# A helical minibinder against an actinomycete DUF4177 protein

The starting design is a 94-residue minibinder that rests its fourth and fifth helices against a DUF4177 domain-containing protein from Actinomycetes. All structures and binding effects described here are computational predictions, with no measurements behind them.

Target sequence: MGIFKDAKANTASADAQKAAQAGQTVFVARFNYPATHHGLSGQIADWSVQIQAVESAGWRVEHFSVAADTKGRPEAYVMFRRH

Starting binder sequence: HPSLAEAVRNPSRYSPEELREAAARASTRELRAALREIKRRHRENSEYGEEAEMLLEEAEQIFEEYEGNEEALQQAMAELLIALRRRIRRRRAQ

A model of the two together, with the target as the first chain:
């Protein structure tokens, strides 16, 4: 489980709620790869927790994309649509 | 109820709830100063153990990513202090 899970989940939830209140029908979020994550395969719990926070605020993942950050670590770009 | 500066000096002395409160009362300026002090203490005396390097790297990542979001920084600082508390207590028990 990620060390900073509360800060990340609460921020994702707040951002998603603000987007919904603003009348957005699409919400795009970027999720950095946690520096403390180990392992080559398996769950990236930090991403799971943040995606769940956004979906719980009334959004649903529509597209998921991954790119490298400035240090070559993967980061996720997730497009959500109002659910 | 400890100040953020006192919590940074002695995180193992306080409960997780007290650490959360100390961070929640701090301004962005105080939070950034606290992170600098934590990094200094780690570098100068290995108080938190070698494994804390990645924890502090992730904390820096968060402070950069959430610039301007005081609530997120307050929560991240609380989580950092609680993690350091646990490491210090674990090391003292060995």
């Amino acid at each position: 489980m990620g060390i900073f899970k509360d800060a990340k989940a609460n921020t994702a939830s707040a951002d998603a709620q603000k987007a919904a209140q603003a009348g957005q029908t699409v919400f795009v979020a970027r999720f950095n790869y946690p520096a403390t994550h180990h392992g080559l395969s398996g769950q990236i719990a930090d991403w799971s927790v943040q995606i769940q926070a956004v979906e719980s605020a009334g959004w649903r993942v529509e597209h998921f994309s991954v790119a490298a950050d400035t240090k070559g670590r993967p980061e996720a770009y997730v497009m959500f649509r109002r659910h | 109820h400890p100040s953020l500066a006192e919590a940074v000096r002695n995180p193992s002395r306080y409960s997780p709830e007290e650490l959360r409160e100390a961070a929640a009362r701090a301004s962005t300026r105080e939070l950034r100063a606290a992170l600098r002090e934590i990094k200094r203490r780690h570098r100068e005396n290995s108080e938190y153990g070698e494994e804390a390097e990645m924890l502090l790297e992730e904390a820096e990542q968060i402070f950069e990513e959430y610039e301007g979001n005081e609530e997120a920084l307050q929560q991240a600082m609380a989580e950092l202090l609680i993690a350091l508390r646990r490491r210090i207590r674990r090391r003292r028990a060995q």

Both helices meet the target's N-terminal helix, where Phe4 touches binder Leu55, Glu58, Ile62, Glu79 and Leu80. Helix 4 also runs past the target strand at Arg30 to Asn32 and the loop that follows it. Each candidate carries mutations in the template, meaning the best binder so far, and is compared with it.

## p.Met54Phe

This mutation is predicted to leave binding about the same. In helix 4, Met54 only grazes target Ala35 and Thr36, whereas the phenylalanine ring rests against target Thr36 and His38. Extra contact with this loop apparently adds little, and the template stays as it is.

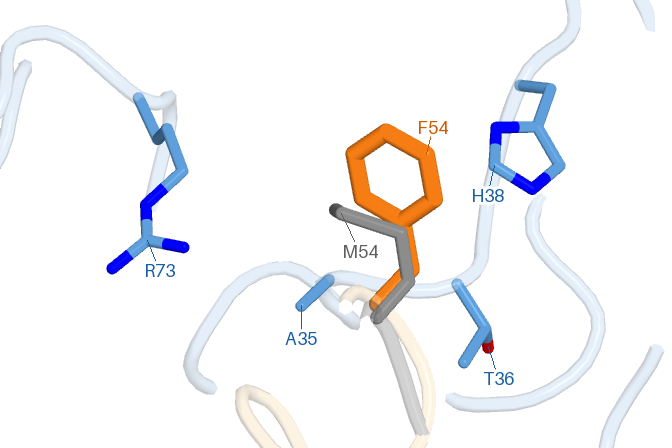
Close-up of p.Met54Phe with target Ala35, Thr36 and His38, showing the old side chain in gray, the new in orange and target residues in blue. Here and below, any dashes link polar atoms that lie close in one sampled model; the text follows the consensus of the predictions, so the two can differ.

## p.Glu79Lys

Lysine here is expected to reduce affinity. Glu79, in helix 5, lies near the like-charged target Asp6, so reversing its charge might seem attractive. However, the glutamate also hydrogen-bonds to the target backbone from Lys5 to Ala7. Lysine gives up those bonds, forms no salt bridge and keeps only the contact with target Phe4, which may explain the loss. Glu79 stays.

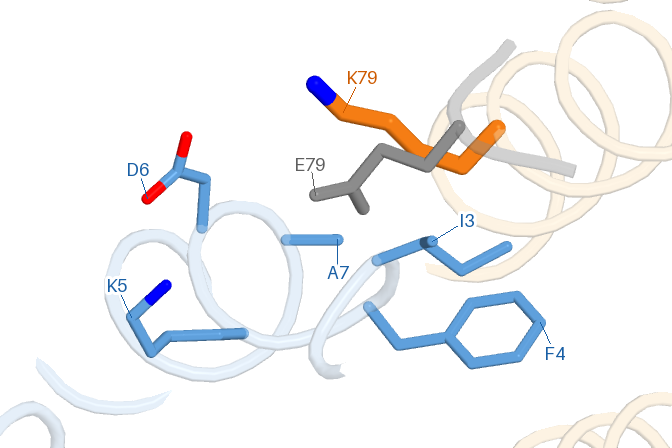
The p.Glu79Lys site, with target residues Ile3 to Ala7.

## p.Leu55Tyr + p.Ile62Leu

Together these helix 4 mutations give a predicted gain. Tyr55 touches target Ile3, where leucine touched both Ile3 and Phe4, and Leu62 keeps the isoleucine's contacts with target Phe4 and Lys8. In helix 5, binder Ala72 and Ala76 now reach target Thr11 and Phe4, respectively, although binder Glu65 in helix 4 loses its salt bridge to target Arg30. The helices may settle more snugly, but neither mutation can be credited alone. Both enter the template.

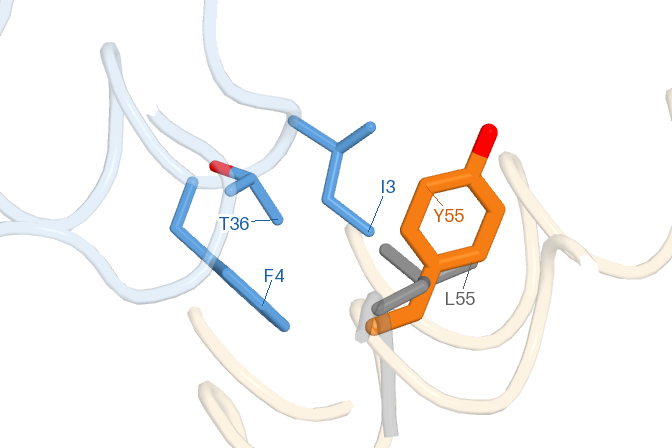
The p.Leu55Tyr mutation beside target Ile3, Phe4 and Thr36.

## p.Glu65Phe + p.Glu79Ala

This pair is predicted to stabilize the complex. In helix 4, Phe65 trades a hydrogen bond to target Asn32 for packing along the target strand at Arg30, Phe31 and Asn32. Ala79 gives up a backbone hydrogen bond but still touches target Phe4, and it removes the negative charge beside target Asp6. Binder Glu71 also gains a salt bridge to target Lys18. Broader packing and less repulsion could both contribute, and both mutations are carried forward.

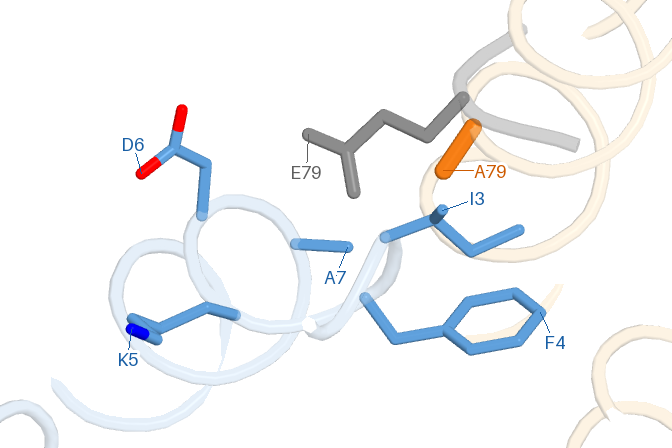
The p.Glu79Ala site, with target residues Ile3 to Ala7.

## p.Phe65Asn + p.Ala79Leu

The result is a predicted loss. Asn65 hydrogen-bonds to target Arg30 and still touches Asn32, but no longer covers Phe31. Leu79 reaches only target Phe4, as the smaller alanine did, while binder Glu71, Ala72 and Gln75 each lose a contact with the target helix. Reduced strand coverage or crowding by leucine could be responsible. The template is unchanged.

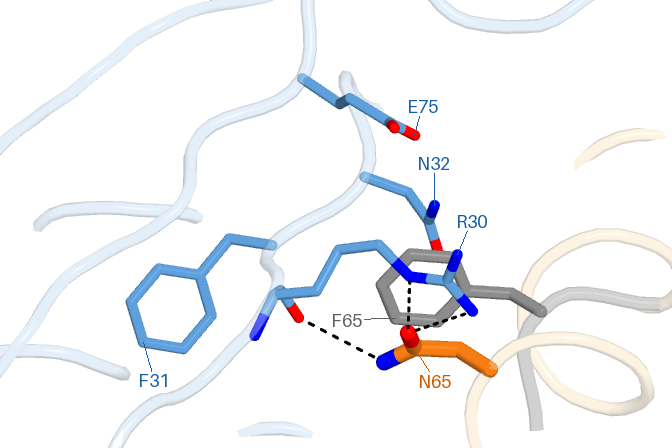
The p.Phe65Asn mutation with target Arg30, Phe31, Asn32 and Glu75.

## p.Glu71Met

No clear change in affinity is expected. Methionine replaces the helix 5 salt bridge to target Lys18 with a nonpolar contact to target Ala14. The bridge therefore looks replaceable, as ion pairs exposed to water often are. With no advantage to the swap, Glu71 remains.

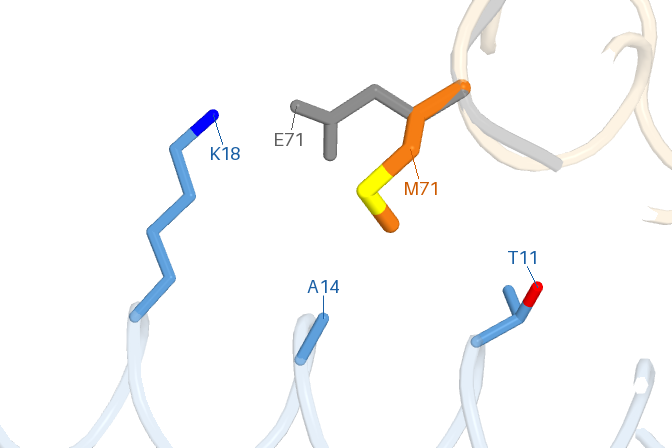
The p.Glu71Met site, with target Thr11, Ala14 and Lys18.

## p.Leu62Ala + p.Ala83Ser

These mutations are predicted to diminish binding. Leu62 lies against target Phe4 and Lys8, and alanine is too short to hold either contact. In helix 5, Ala83 sits on target Ile3, which the more polar serine only brushes. Both changes thin the nonpolar packing on the target helix, a likely shared cause, and neither is kept.

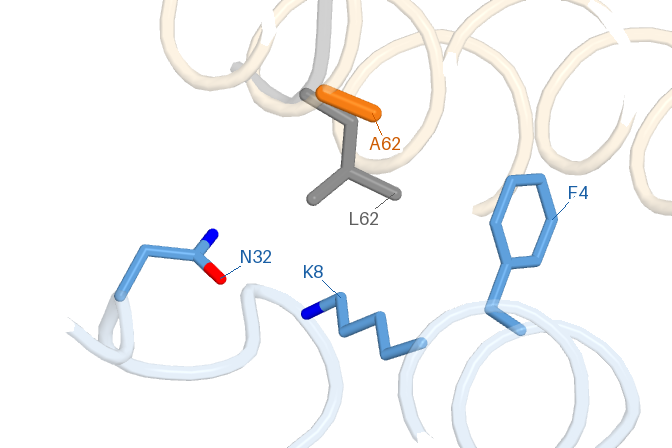
The p.Leu62Ala mutation with target Phe4, Lys8 and Asn32.

## p.Glu58Val + p.Tyr66Trp

A large predicted loss follows from this helix 4 pair. Glu58 forms a salt bridge with target Lys8 and touches target Phe4, Pro34 and Ala35, linking the target's helix and loop. Valine retains only Phe4. Trp66 keeps the tyrosine's contact with target Thr11 and adds Lys8. Losing the glutamate's reach and charge is a plausible cause, though the bulkier tryptophan may share in it. The pair is dropped.

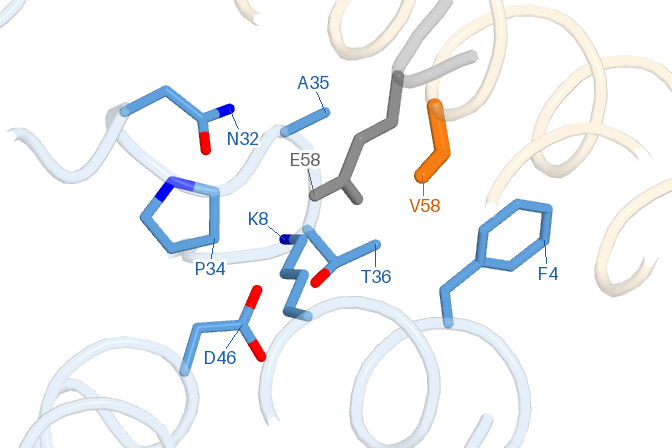
The p.Glu58Val site, with target Phe4, Lys8, Pro34, Ala35 and Asp46.

## p.Ala59Pro

Proline is predicted to destabilize the complex severely. Ala59 makes only glancing contact with target Phe4, yet the candidate has no reliable modelled position on the target. Proline lacks the backbone NH needed for helical hydrogen bonding, so it probably distorts helix 4 right beside binder Glu58. Alanine stays.

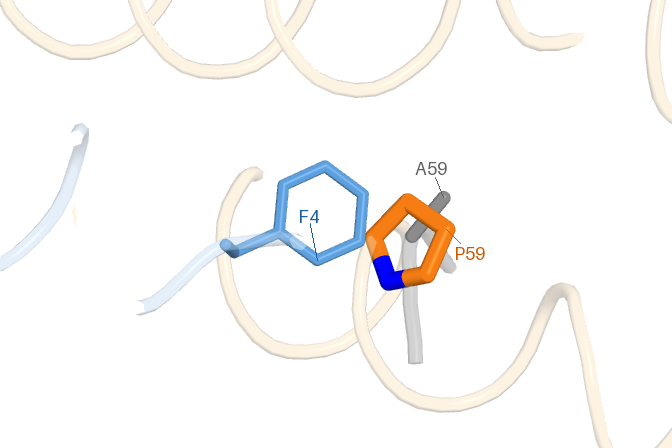
The p.Ala59Pro mutation next to target Phe4.

## p.Glu58Trp

Tryptophan is expected to reduce affinity sharply, and it is not adopted. No trustworthy binding arrangement emerges, so its contacts are unknown. The large, neutral ring cannot reproduce the salt bridge to target Lys8 and may not fit between the target's helix and loop. As a lone mutation, it shows directly that the prediction is sensitive to position 58.

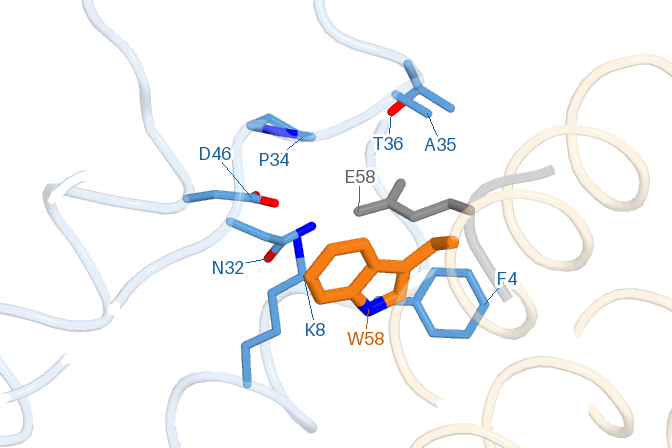
The p.Glu58Trp variant overlaid on the template's pose, with target Phe4, Lys8, Pro34 and Ala35.

## p.Glu58Lys + p.Ala79Ser

This combination is predicted to diminish binding greatly. Glu58 sits near target Asp46 as well as Lys8, but lysine pairs with no acid. It touches target Met1 and Phe4, abandoning the salt bridge and the loop. Ser79 adds a hydrogen bond to the backbone of target Ile3, while binder Ala76 and Leu80 lose touch with target Phe4. The charge reversal is the likelier cause, although it is not isolated. Neither mutation is retained.

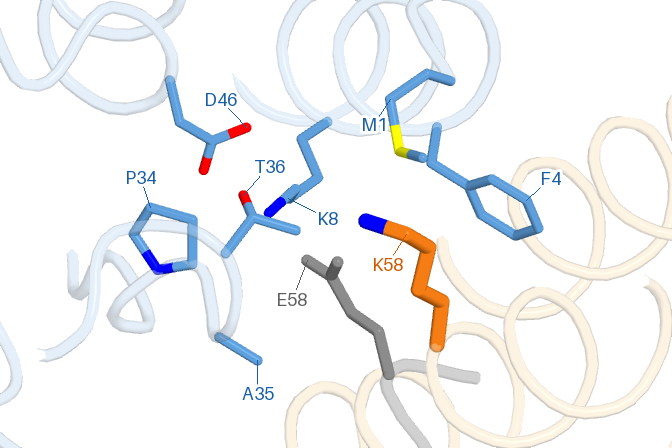
The p.Glu58Lys site, with target Met1, Phe4, Lys8, Pro34 and Asp46.

## p.Glu58Gln + p.Ala72Val

Here the predicted loss is large, and the binder cannot be placed with confidence. Glutamine has nearly the shape of glutamate without its charge, so the result fits a need for the salt bridge to target Lys8. Valine could also crowd target Thr11, which Ala72 touches from helix 5, leaving the cause uncertain. The template stands.

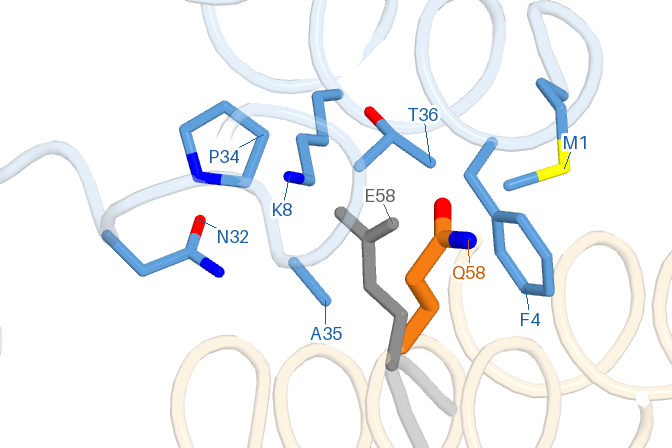
The p.Glu58Gln mutation with target Phe4, Lys8, Asn32 and Pro34.

## p.Tyr66Lys + p.Leu80Val

The pair is predicted to destabilize the complex strongly, again leaving no dependable model of the interface. In the template, Tyr66 rests on target Thr11 and Leu80, in helix 5, on target Phe4. Lysine may bring an unwelcome positive charge near target Lys8, and the shorter valine may fall short of Phe4. Both original residues stay.

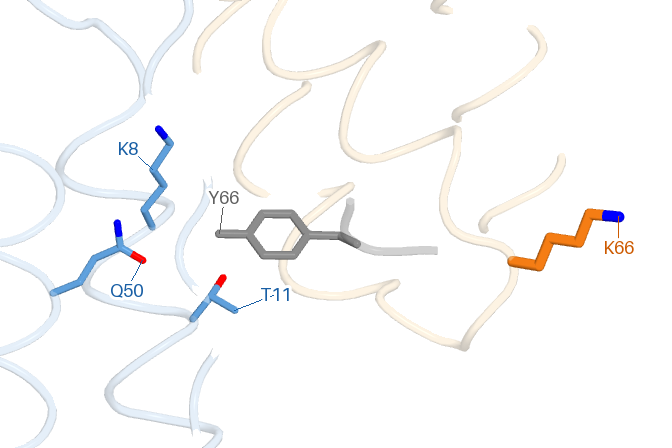
The p.Tyr66Lys variant overlaid on the template's pose, with target Lys8, Thr11 and Gln50.

## p.Gln61His

Histidine is expected to enhance affinity. Gln61, in helix 4, hydrogen-bonds to the backbone of target Tyr33 and touches target Arg73. His61 keeps the Arg73 contact and instead both packs against and hydrogen-bonds to target Asn32, which also gains a hydrogen bond from binder Glu58. A flat ring with polar nitrogens seems well suited to this polar strand surface. His61 joins the template.

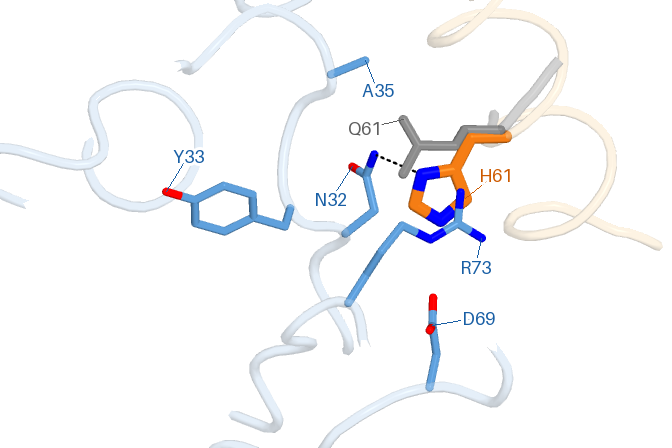
The p.Gln61His site, with target Asn32, Tyr33 and Arg73.

## p.Phe65His + p.Glu71Ala

These mutations bring a large predicted loss. His65 preserves the packing on target Arg30, Phe31 and Asn32 and adds a backbone hydrogen bond, while Ala71 loses the salt bridge to target Lys18 with nothing in its place. The contacts do not readily explain so large a drop. Since methionine was tolerated at 71, the more polar ring at 65 is a suspect, but alanine's short reach could also matter. The candidate is set aside.

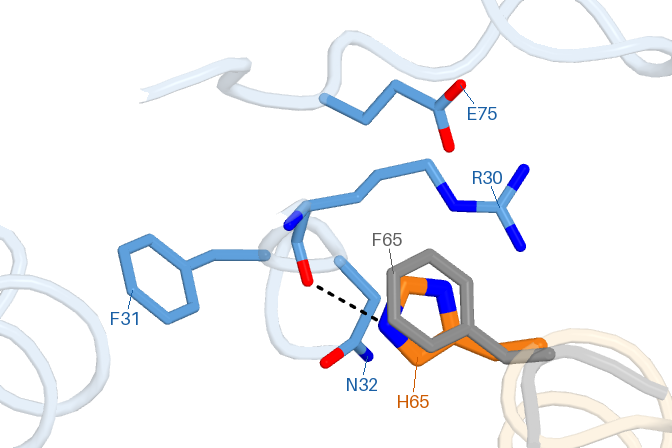
The p.Phe65His mutation with target Arg30, Phe31, Asn32 and Glu75.

## p.Phe65Asp + p.Arg86Ala

Affinity is expected to fall steeply. Asp65 forms a salt bridge with target Arg30 but forfeits the ring's packing along the strand, and Ala86, in helix 5, loses the arginine's contact with target Met1. The ion pair apparently cannot make up for the lost packing, though the two mutations' shares are unknown. The template is kept.

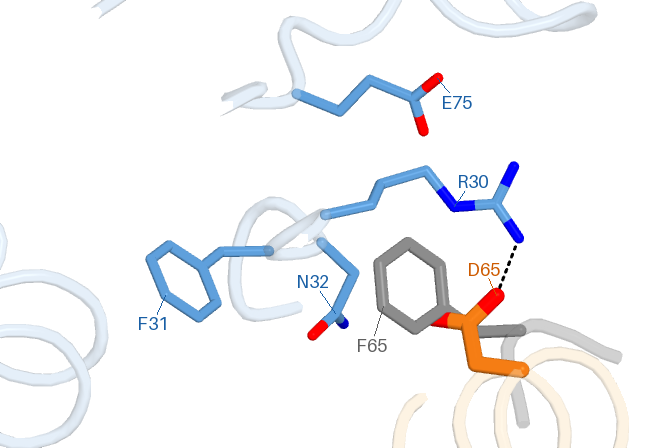
The p.Phe65Asp site, with target Arg30, Phe31, Asn32 and Glu75.

## The resulting design

The best design overall carries p.Leu55Tyr + p.Gln61His + p.Ile62Leu + p.Glu65Phe + p.Glu79Ala. Its interface is modelled with confidence, and it shows a large predicted gain over the start.

Final binder sequence: HPSLAEAVRNPSRYSPEELREAAARASTRELRAALREIKRRHRENSEYGEEAEMYLEEAEHLFEFYEGNEEALQQAMAALLIALRRRIRRRRAQ

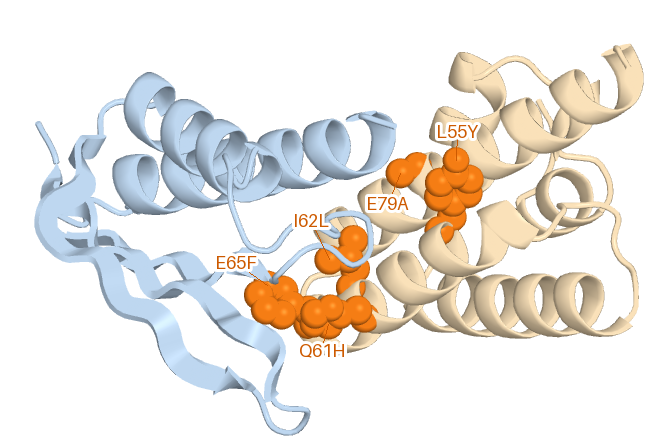
The whole final complex, with the target in pale blue, the binder in pale orange and side chains that differ from the start as orange spheres.

## What the target wants from a binder

The predictions favor a largely nonpolar cradle for target Phe4, supplied by binder Tyr55, Ala59, Leu62, Ala79 and Leu80. Beside it, they favor glutamate at binder position 58, pairing with target Lys8 and reaching the loop at Pro34 and Ala35. Every candidate that replaces this glutamate has a large predicted loss, despite its proximity to target Asp46.

Along the target strand, the predictions favor histidine at binder position 61 for hydrogen bonding to Asn32, and phenylalanine at 65 for covering Arg30 to Asn32. The evidence at 65 comes entirely from paired mutations. Binder positions 54 and 71 tolerate the nonpolar swaps tried, without benefit.

The predictions argue against proline within helix 4 and lysine at binder position 79. Less directly, they disfavor shortening Leu62 or Leu80, or exchanging Phe65 for a polar residue, even one that adds a hydrogen bond or salt bridge.